Substitutions in an antibody Fv against a halobacterial protein

The target is a carboxypeptidase regulatory-like domain-containing protein from Halobacteria.

Target sequence: MPITRKLRIDIGTEMTVRVRDDRRQPVEGAVVSTETKSTRTDDHGLCTLQFGAPGFWKLTAAKSPTNRVAYTPASTLVRVVPNAAALRPYRPIGSR

Starting Fv, with heavy chain (HC) and light chain (LC) each numbered sequentially: VH: QVQLQQPGAELVKPGASVKLSCKASGYTSGSNAMHWVKQRPGHGLEWIGEIHLKTGNTNYNEKIQKKATLTADKSSSTAFMQLSSLTSEDSAVYYCARPNYSSGEIVWGAGTTVTVSS VL: DILLTQSPAILSVSPGERVSFSCRASQSVINVLHWYQQRTNGSPRLLIKYASTLASGIPSRFSGSGSGTDFTLSINSVESEDIANYYCQQDLRFPYTFGSGTKLEIK

Predicted structure:
């Protein structure tokens, strides 16, 4: 029976996104998407996204199950500042 | 650059099995996935499934009759697809393809033509 | 399953003409849609990745557009070497699927 693993989205610098599972292992081939854009993570769990405008964007990471593992999708909100090279994770007031 | 080597042709009898190989050679980066695609004469392309070359994890197209079993040999960078209980509907060209998720590019093998003939 | 419907099934044009290939998805694939060329007896060749990005080594006469469910591949000046079948393909959701194909013929 396949085991279930949760995905995690880590926001890096230079518009870089990392996807890991709940055991901190990189997840290869995950689709990272906004409503209009998508890409896939490489064998280190990394991908790069391009945003068309500053503001807040919802990122979703998903991966189709294998015969051994099912993946629970993850979402996060990121803030894109006017310098398109900068990507910041959103942290609401009162969050840790 | 990755190259994918497939045997050119296999002639098999109905009811038999065949094991197709796809050997990756050259510099590899960006992913460990290997995909398999079927193309019958006069038909389009049909995705059979994928295998992760390091873990052996597989995904299959479960919406078609499961005919294929995917395996991999990590030490030789070779993926295999065994086709079982062959019928004339299994006569097709079978491609392997390897994406590079960092670049978004993909490399295809030249394909193996399987002919099922009585 | 996400069904990809390509139209028309056959395009017949003269050299130098502009052509467009249509692909419609039964549900949104965002931009996780790719275009392939396949010449007779050849392997599929990636032309356009992620709806609109030209693949490495592909001539600039090829372009792609669209998002969601409606996608277009265009050749702005058809050459004789472009005689082939053209397929769209999505890999957002399993099972990954290909369109039925459009055959390009030169008059």
């Amino acid at each position: 029976m396949p085991i279930t693993r949760k995905l995690r989205i880590d926001i890096g610098t230079e518009m870089t996104v990392r996807v890991r599972d709940d055991r901190r292992q990189p997840v290869e081939g995950a689709v990272v998407s906004t409503e209009t854009k998508s890409t896939r993570t490489d064998d280190h769990g990394l991908c790069t996204l391009q945003f068309g405008a500053p503001g807040f964007w919802k990122l979703t990471a998903a991966k189709s199950p294998t015969n051994r593992v099912a993946y629970t999708p993850a979402s996060t909100l990121v803030r894109v500042v006017p310098n398109a090279a900068a990507l910041r994770p959103y942290r609401p007031i009162g969050s840790r | 650059q990755v190259q994918l080597q497939q045997p050119g042709a296999e002639l098999v009898k109905p009811g038999a099995s065949v094991k197709l190989s796809c050997k990756a050679s050259g510099y590899t980066s960006g992913s460990n996935a290997m995909h398999w695609v079927k193309q019958r004469p006069g038909h389009g392309l049909e995705w059979i499934g994928e295998i992760h070359l390091k873990t052996g994890n597989t995904n299959y197209n479960e919406k078609i009759q499961k005919k294929a079993t995917l395996t991999a040999d990590k030490s030789s960078s070779t993926a295999f697809m065994q086709l079982s209980s062959l019928t004339s509907e299994d006569s097709a060209v079978y491609y392997c393809a390897r994406p590079n998720y960092s670049s978004g590019e993909i490399v295809w093998g030249a394909g193996t033509t399987v002919t099922v003939s009585s | 399953d996400i069904l990809l419907t390509q139209s028309p099934a056959i395009l017949s044009v003269s050299p130098g003409e502009r052509v467009s290939f249509s692909c419609r998805a039964s549900q949104s694939v965002i931009n996780v849609l790719h275009w392939y060329q396949q010449r007779t007896n050849g392997s599929p060749r990636l032309l356009i990745k992620y709806a609109s990005t030209l693949a490495s080594g592909i001539p600039s006469r090829f372009s792609g557009s669209g998002s969601g469910t409606d996608f277009t591949l265009s050749i702005n000046s058809v050459e004789s070497e472009d005689i082939a079948n053209y397929y769209c393909q999505q890999d957002l959701r399993f099972p990954y699927t290909f369109g039925s194909g459009t055959k390009l013929e030169i008059k």

Every structure and binding outcome here is predicted from a modeled interface, not measured.

Step 1. Does the HC N57H/N59Y variant lose or gain affinity relative to the starting design, our first baseline? Result: It is predicted to lose affinity. HC N57 rests against target T66 and R68 and hydrogen-bonds to R68, while HC N59 grazes target S64 to T66. The two rings may crowd this loop, but the variant cannot be placed reliably.

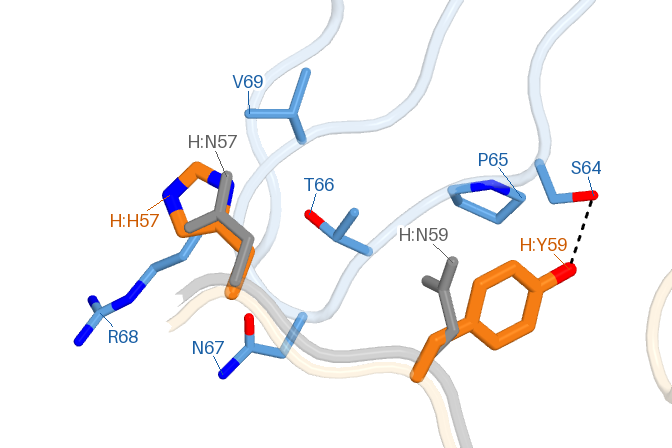
HC N57H/N59Y beside target S64 to V69, with old side chains gray, new ones orange and target residues blue. The close-ups each come from a single predicted structure, whose polar contacts are dashed; only those that persist from model to model count as bonds in the text.

Step 2. In which direction does LC V32S/Y96G push binding? Result: Sharply downward, by prediction. LC V32 only brushes target V31 and S38, and LC Y96 brushes target R40. No dependable bound structure emerges. Such light contacts hardly explain the loss, though the original side chains may support the binder's own loops.

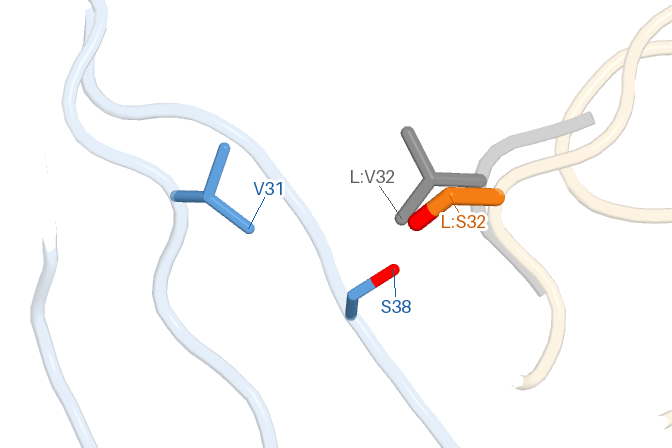
LC V32S overlaid on the baseline pose, near target V31 and S38.

Step 3. Does HC N32Y/LC I30G make the binder less effective? Result: Yes, it is predicted to bind far less well. HC N32 holds target E28 through backbone and side-chain hydrogen bonds, whereas LC I30 skims target S33 to T36. Tyrosine may disrupt the bonds to E28, but the new pose is uncertain and neither substitution can be singled out.

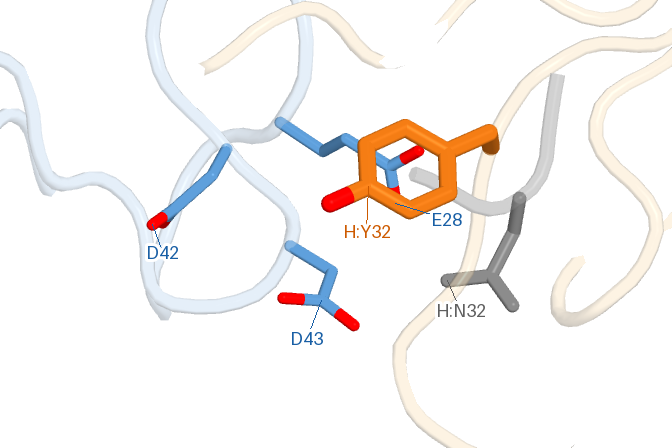
HC N32Y overlaid on the baseline pose, near target E28, D42 and D43.

Step 4. After HC S31R, how well does this binder bind? Result: Probably far less well than before. The serine lightly touches target E28 and D43. Although arginine complements their charge, the variant finds no convincing placement, and the contacts leave the loss unexplained.

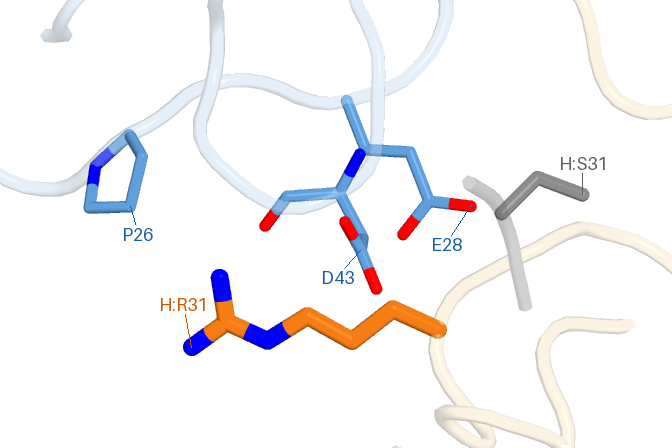
HC S31R overlaid on the baseline pose, near target P26, E28 and D43.

Step 5. Would HC S31D/LC N31S count as affinity maturation? Result: No, it erodes predicted affinity. In the baseline, LC N31 lies against target K37 and makes two hydrogen bonds to target S38. Serine may be too short to keep them, and HC D31 may repel target E28 and D43. Without a trustworthy pose, both remain inferences.

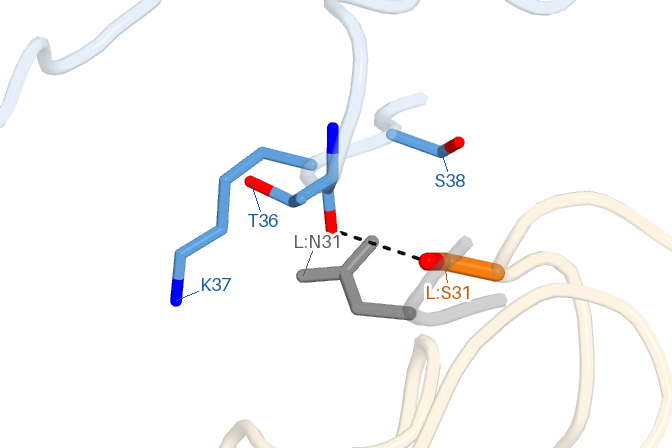
LC N31S beside target T36, K37 and S38.

Step 6. Does HC T55I/S102F lose or gain affinity against the baseline? Result: It loses a great deal of predicted affinity. The HC T55 backbone hydrogen-bonds to target R68, and HC S102 to target D42. The variant's contacts are unresolved, but phenylalanine has no hydroxyl to offer D42, which may contribute.

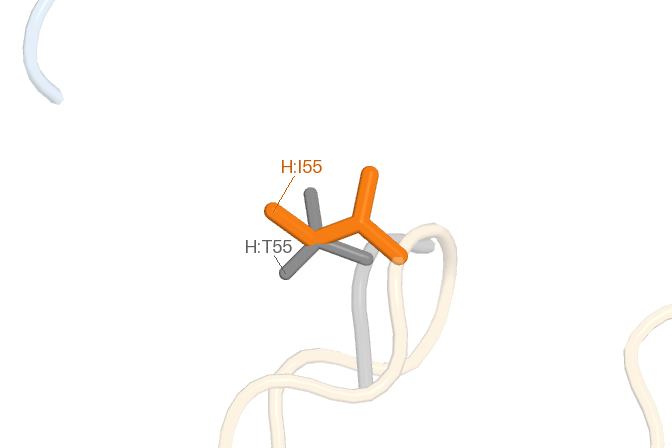
HC T55I, with no target residue close enough to show.

Step 7. Which way does HC N57Y move binding? Result: Steeply downward in the prediction. Tyrosine replaces the asparagine that fits against target T66 and R68, and no reliable complex results. Together with step 1, this suggests that the position has little room for a ring.

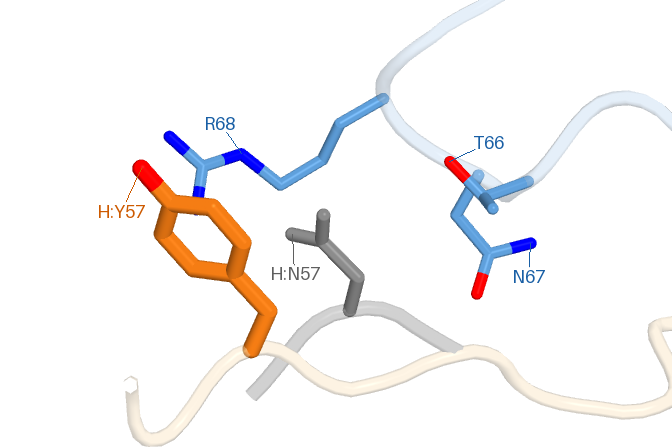
HC N57Y beside target T66, N67 and R68.

Step 8. Does LC Y50P render the binder less effective? Result: Yes, weaker binding is expected. The tyrosine lies across target strand residues S38 and T39. Proline probably gives up that packing and may distort the binder's backbone, although its placement is unclear.

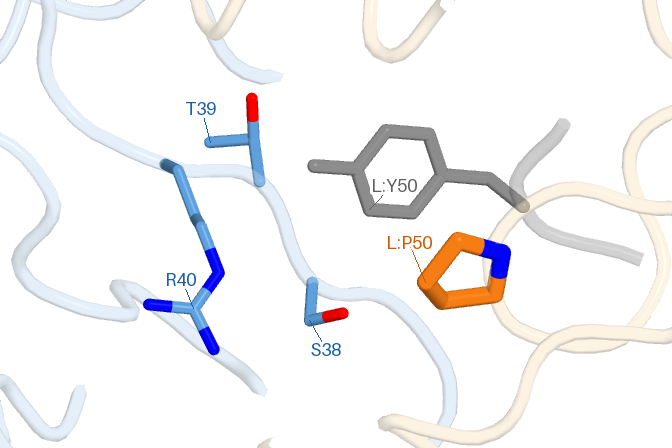
LC Y50P beside target S38, T39 and R40.

Step 9. How well does the Fv bind after HC G56H/T58V? Result: Probably about as well as before. HC position 56 loses its faint touch on target R68, and HC position 58 loses two backbone hydrogen bonds to target N67. A few other heavy-chain contacts lapse, perhaps offset by a new bond from the LC F94 backbone to target S64. The starting design remains the baseline.

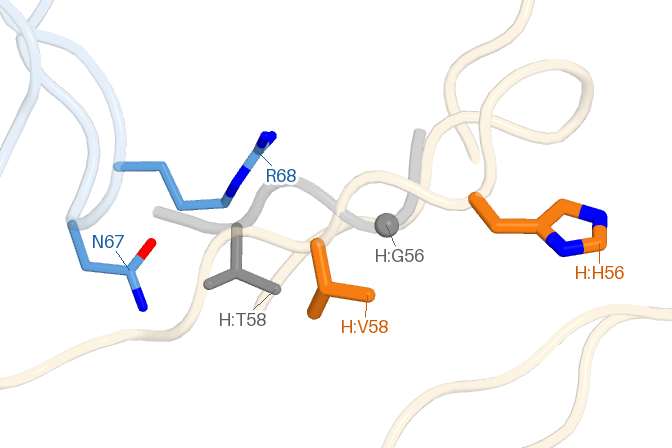
HC G56H/T58V beside target N67 and R68.

Step 10. Is HC N57D/LC N31D an affinity-maturing change? Result: Yes, predicted affinity rises greatly, and this becomes the baseline. HC D57 still rests on target T66 and R68 but drops the hydrogen bond to R68. LC D31 stays against target K37, keeps both bonds to target S38 and adds packing there. Aspartate preserves asparagine's shape while placing negative charge near R68 and K37, a plausible source of the gain, though each substitution's share is unknown.

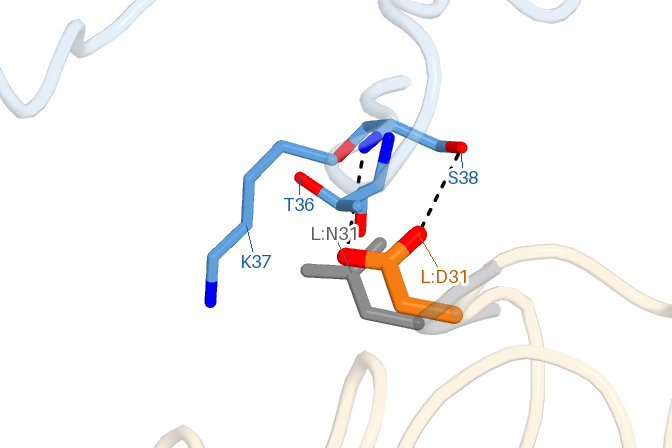
LC N31D beside target T36, K37 and S38.

Step 11. On this baseline, does HC S31R lose or gain affinity? Result: Neither, by prediction, so it is not kept. The serine's slight contacts with target E28 and D43 give way to an arginine with no lasting partner. Hydrogen bonds from HC G30 to target D43 and HC S102 to target D42 also disappear. The contrast with step 4 suggests that a substitution's cost depends on the rest of the interface.

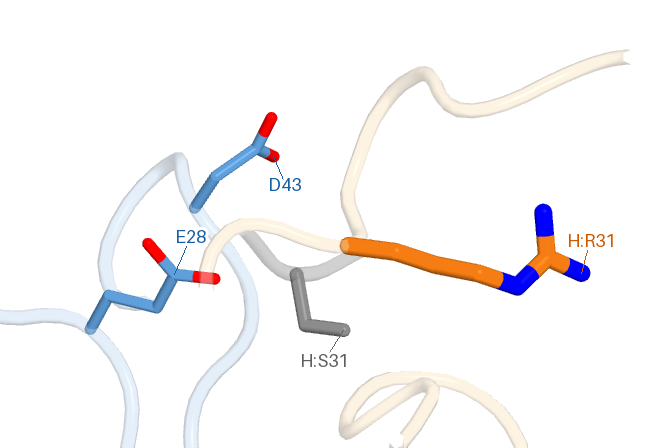
HC S31R beside target E28 and D43.

Step 12. In which direction does LC D31K push binding? Result: Downward, according to the prediction. Lysine leans on target T36, abandoning the aspartate's contacts with target K37 and S38. Repulsion from K37 and the missing hydrogen bonds are likely causes, consistent with a preference for a short hydrogen-bond acceptor here.

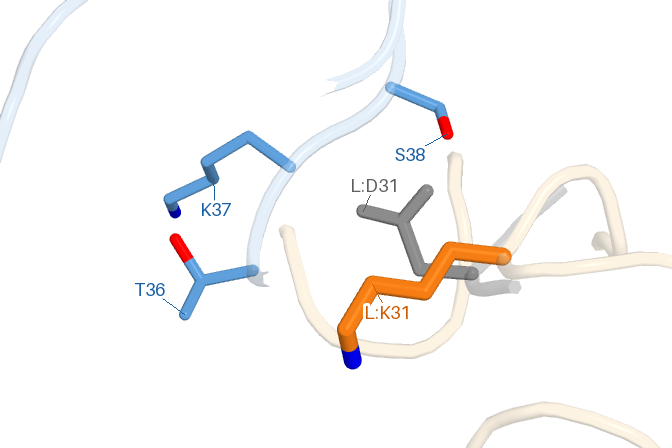
LC D31K beside target T36, K37 and S38.

Step 13. Does HC Y101D leave the binder less effective? Result: Yes, predicted binding is far weaker. The tyrosine spans target E28, G29, R40, T41 and D42, while aspartate holds none of them. HC G30 and HC N32 also lose their hydrogen bonds to target D43 and E28, respectively. A small acid seems ill suited to this broad, partly acidic patch, despite a few new contacts elsewhere.

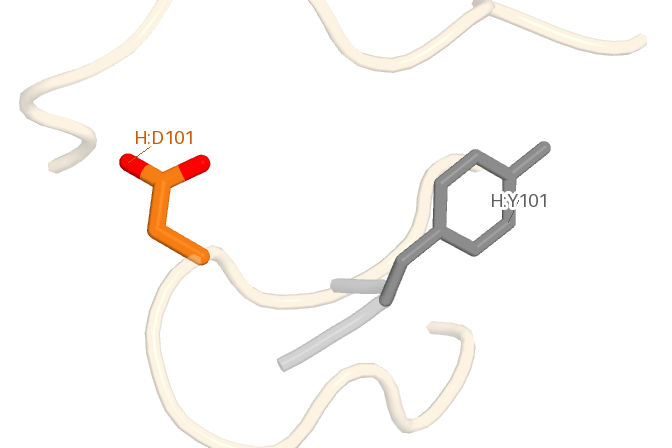
HC Y101D, with the baseline binder overlaid on the new pose and no target residue close enough to show.

Step 14. After LC I30T, how well does the Fv bind? Result: Probably much as before, and the baseline stands. Isoleucine packs against target T36, whereas threonine just grazes target S38. HC N59 and LC Y50 gain contacts while HC N32, D57 and T58 lose some, in what appears to be an even trade.

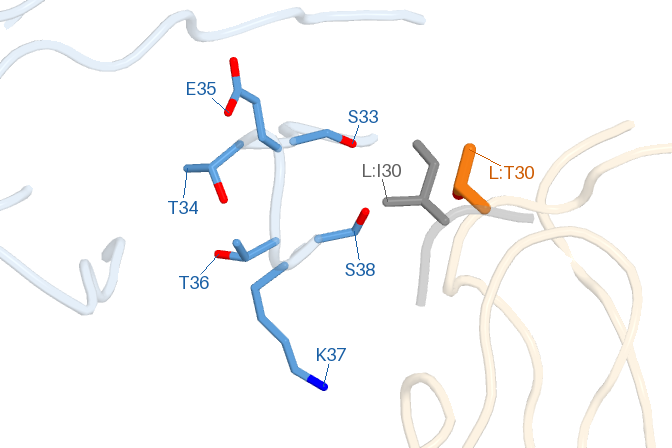
LC I30T beside target S33 to S38.

Step 15. Would HC Y101E be considered affinity maturation? Result: No, it severely erodes predicted affinity. No credible pose replaces the one in which tyrosine covers target E28, G29 and R40 to D42. Glutamate's extra length over aspartate brings no rescue, so the missing ring, the added negative charge or both may be responsible.

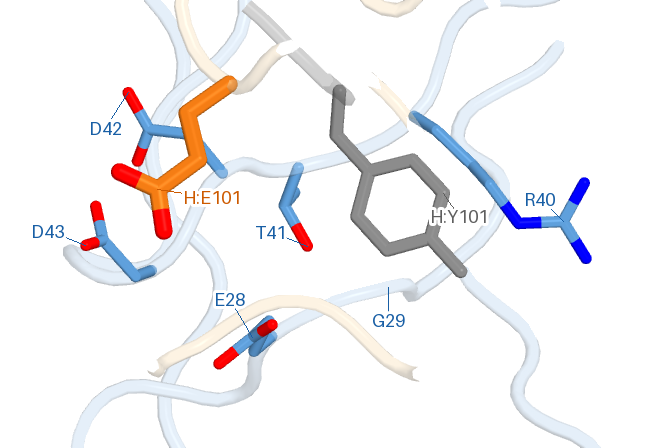
HC Y101E overlaid on the baseline pose, near target E28, G29 and R40 to D43.

Step 16. Does LC I30L lose or gain affinity relative to the baseline? Result: It gains predicted affinity and is carried forward. Leucine gives up isoleucine's packing on target T36 and only brushes target S33 and S38. However, target K37 gains a salt bridge with LC D31 and a hydrogen bond with the LC Y50 backbone. HC N59 replaces HC D57 against target T66, and HC T58 releases target N67. The benefit seems indirect: threonine in step 14 produces several of the same shifts, so the salt bridge may be the difference.

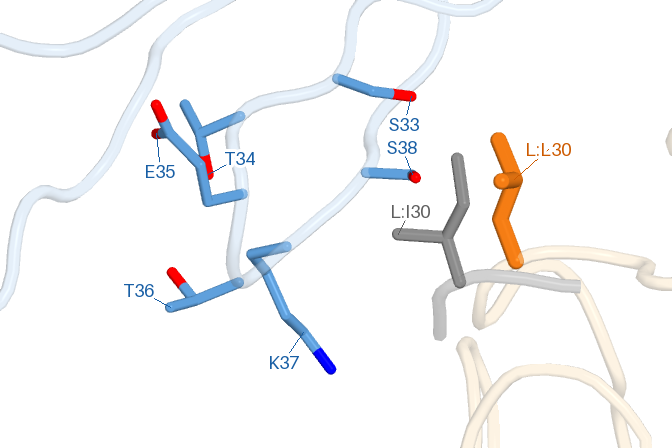
LC I30L beside target S33 to S38.

Step 17. Which way does HC T55D/LC R93K move binding? Result: Nowhere; predicted binding stays put, as does the baseline. Neither residue at HC position 55 engages the target steadily, and LC K93 skims target S64 just as arginine does. Target E28 exchanges a hydrogen bond with HC H52 for one with HC S31. Both substituted positions appear peripheral.

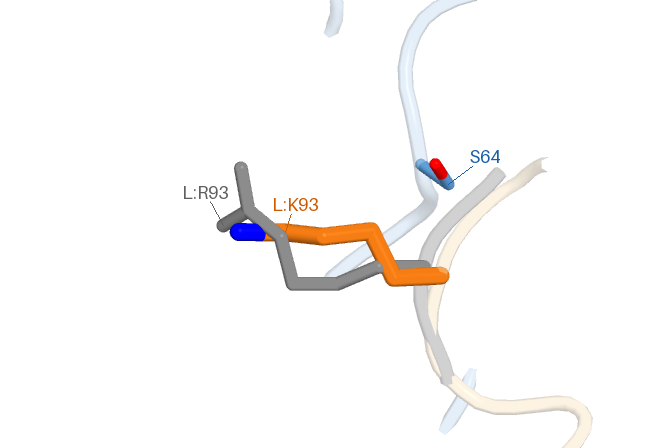
LC R93K beside target S64.

Step 18. Does HC H52N make the binder less effective? Result: No, it is predicted to be about equally effective, and the baseline is retained. Histidine's hydrogen bond to target E28 dwindles to a light touch with asparagine. HC S31 picks up a bond to E28, which may compensate.

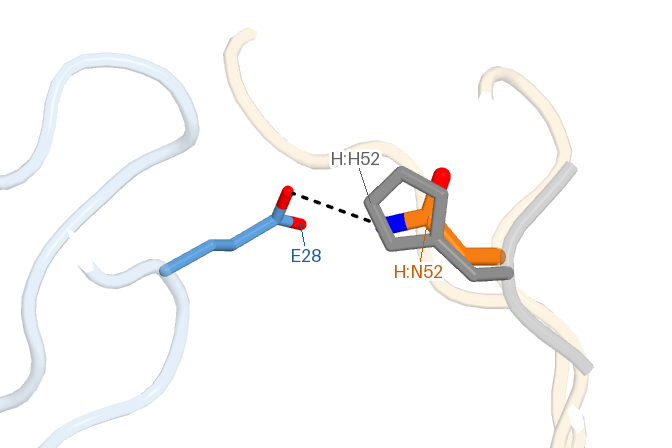
HC H52N beside target E28.

The best design overall carries HC N57D and LC I30L/N31D. It is predicted to bind far better than the starting Fv, with a confidently modeled interface.

Final sequence: VH: QVQLQQPGAELVKPGASVKLSCKASGYTSGSNAMHWVKQRPGHGLEWIGEIHLKTGDTNYNEKIQKKATLTADKSSSTAFMQLSSLTSEDSAVYYCARPNYSSGEIVWGAGTTVTVSS VL: DILLTQSPAILSVSPGERVSFSCRASQSVLDVLHWYQQRTNGSPRLLIKYASTLASGIPSRFSGSGSGTDFTLSINSVESEDIANYYCQQDLRFPYTFGSGTKLEIK

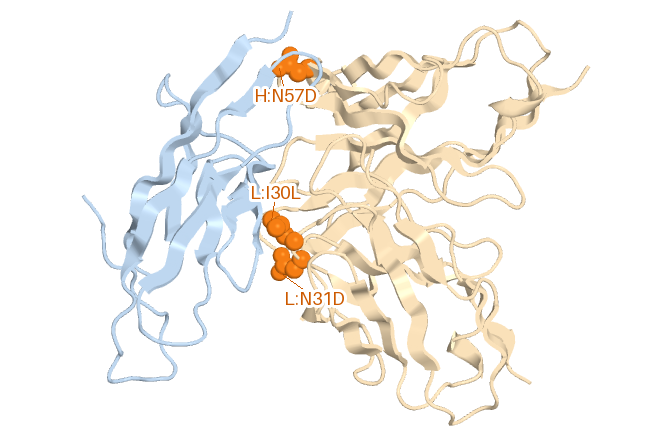
The whole final complex, with the target pale blue, the binder pale orange, and HC N57D and LC I30L/N31D as orange spheres.

What does this target want from a binder? The predictions favor short acidic side chains facing its basic residues: LC D31 at target K37, HC D57 at target R68 and the unvaried LC D91 at target R40 all form salt bridges in the final model. They favor tyrosine for broad packing at HC 101 and LC 50, and leucine at LC 30, apparently for its effect on neighboring contacts.

Small polar residues seem to suit the target's acidic patch, where HC N32 bonds to E28, HC S102 to D42 and the HC G30 backbone to D43. HC N59 and LC F94 cover the target's S64 to N67 loop, and LC L92 rests on target V31.

The predictions disfavor acids at HC 101, tyrosine at HC 57, lysine at LC 31 and proline at LC 50. Paired substitutions also caution, less directly, against bulky rings at HC 32 or HC 102 and against shrinking LC V32 and Y96. Opposite charge alone is not enough, since arginine at HC 31 brings no predicted gain in either background.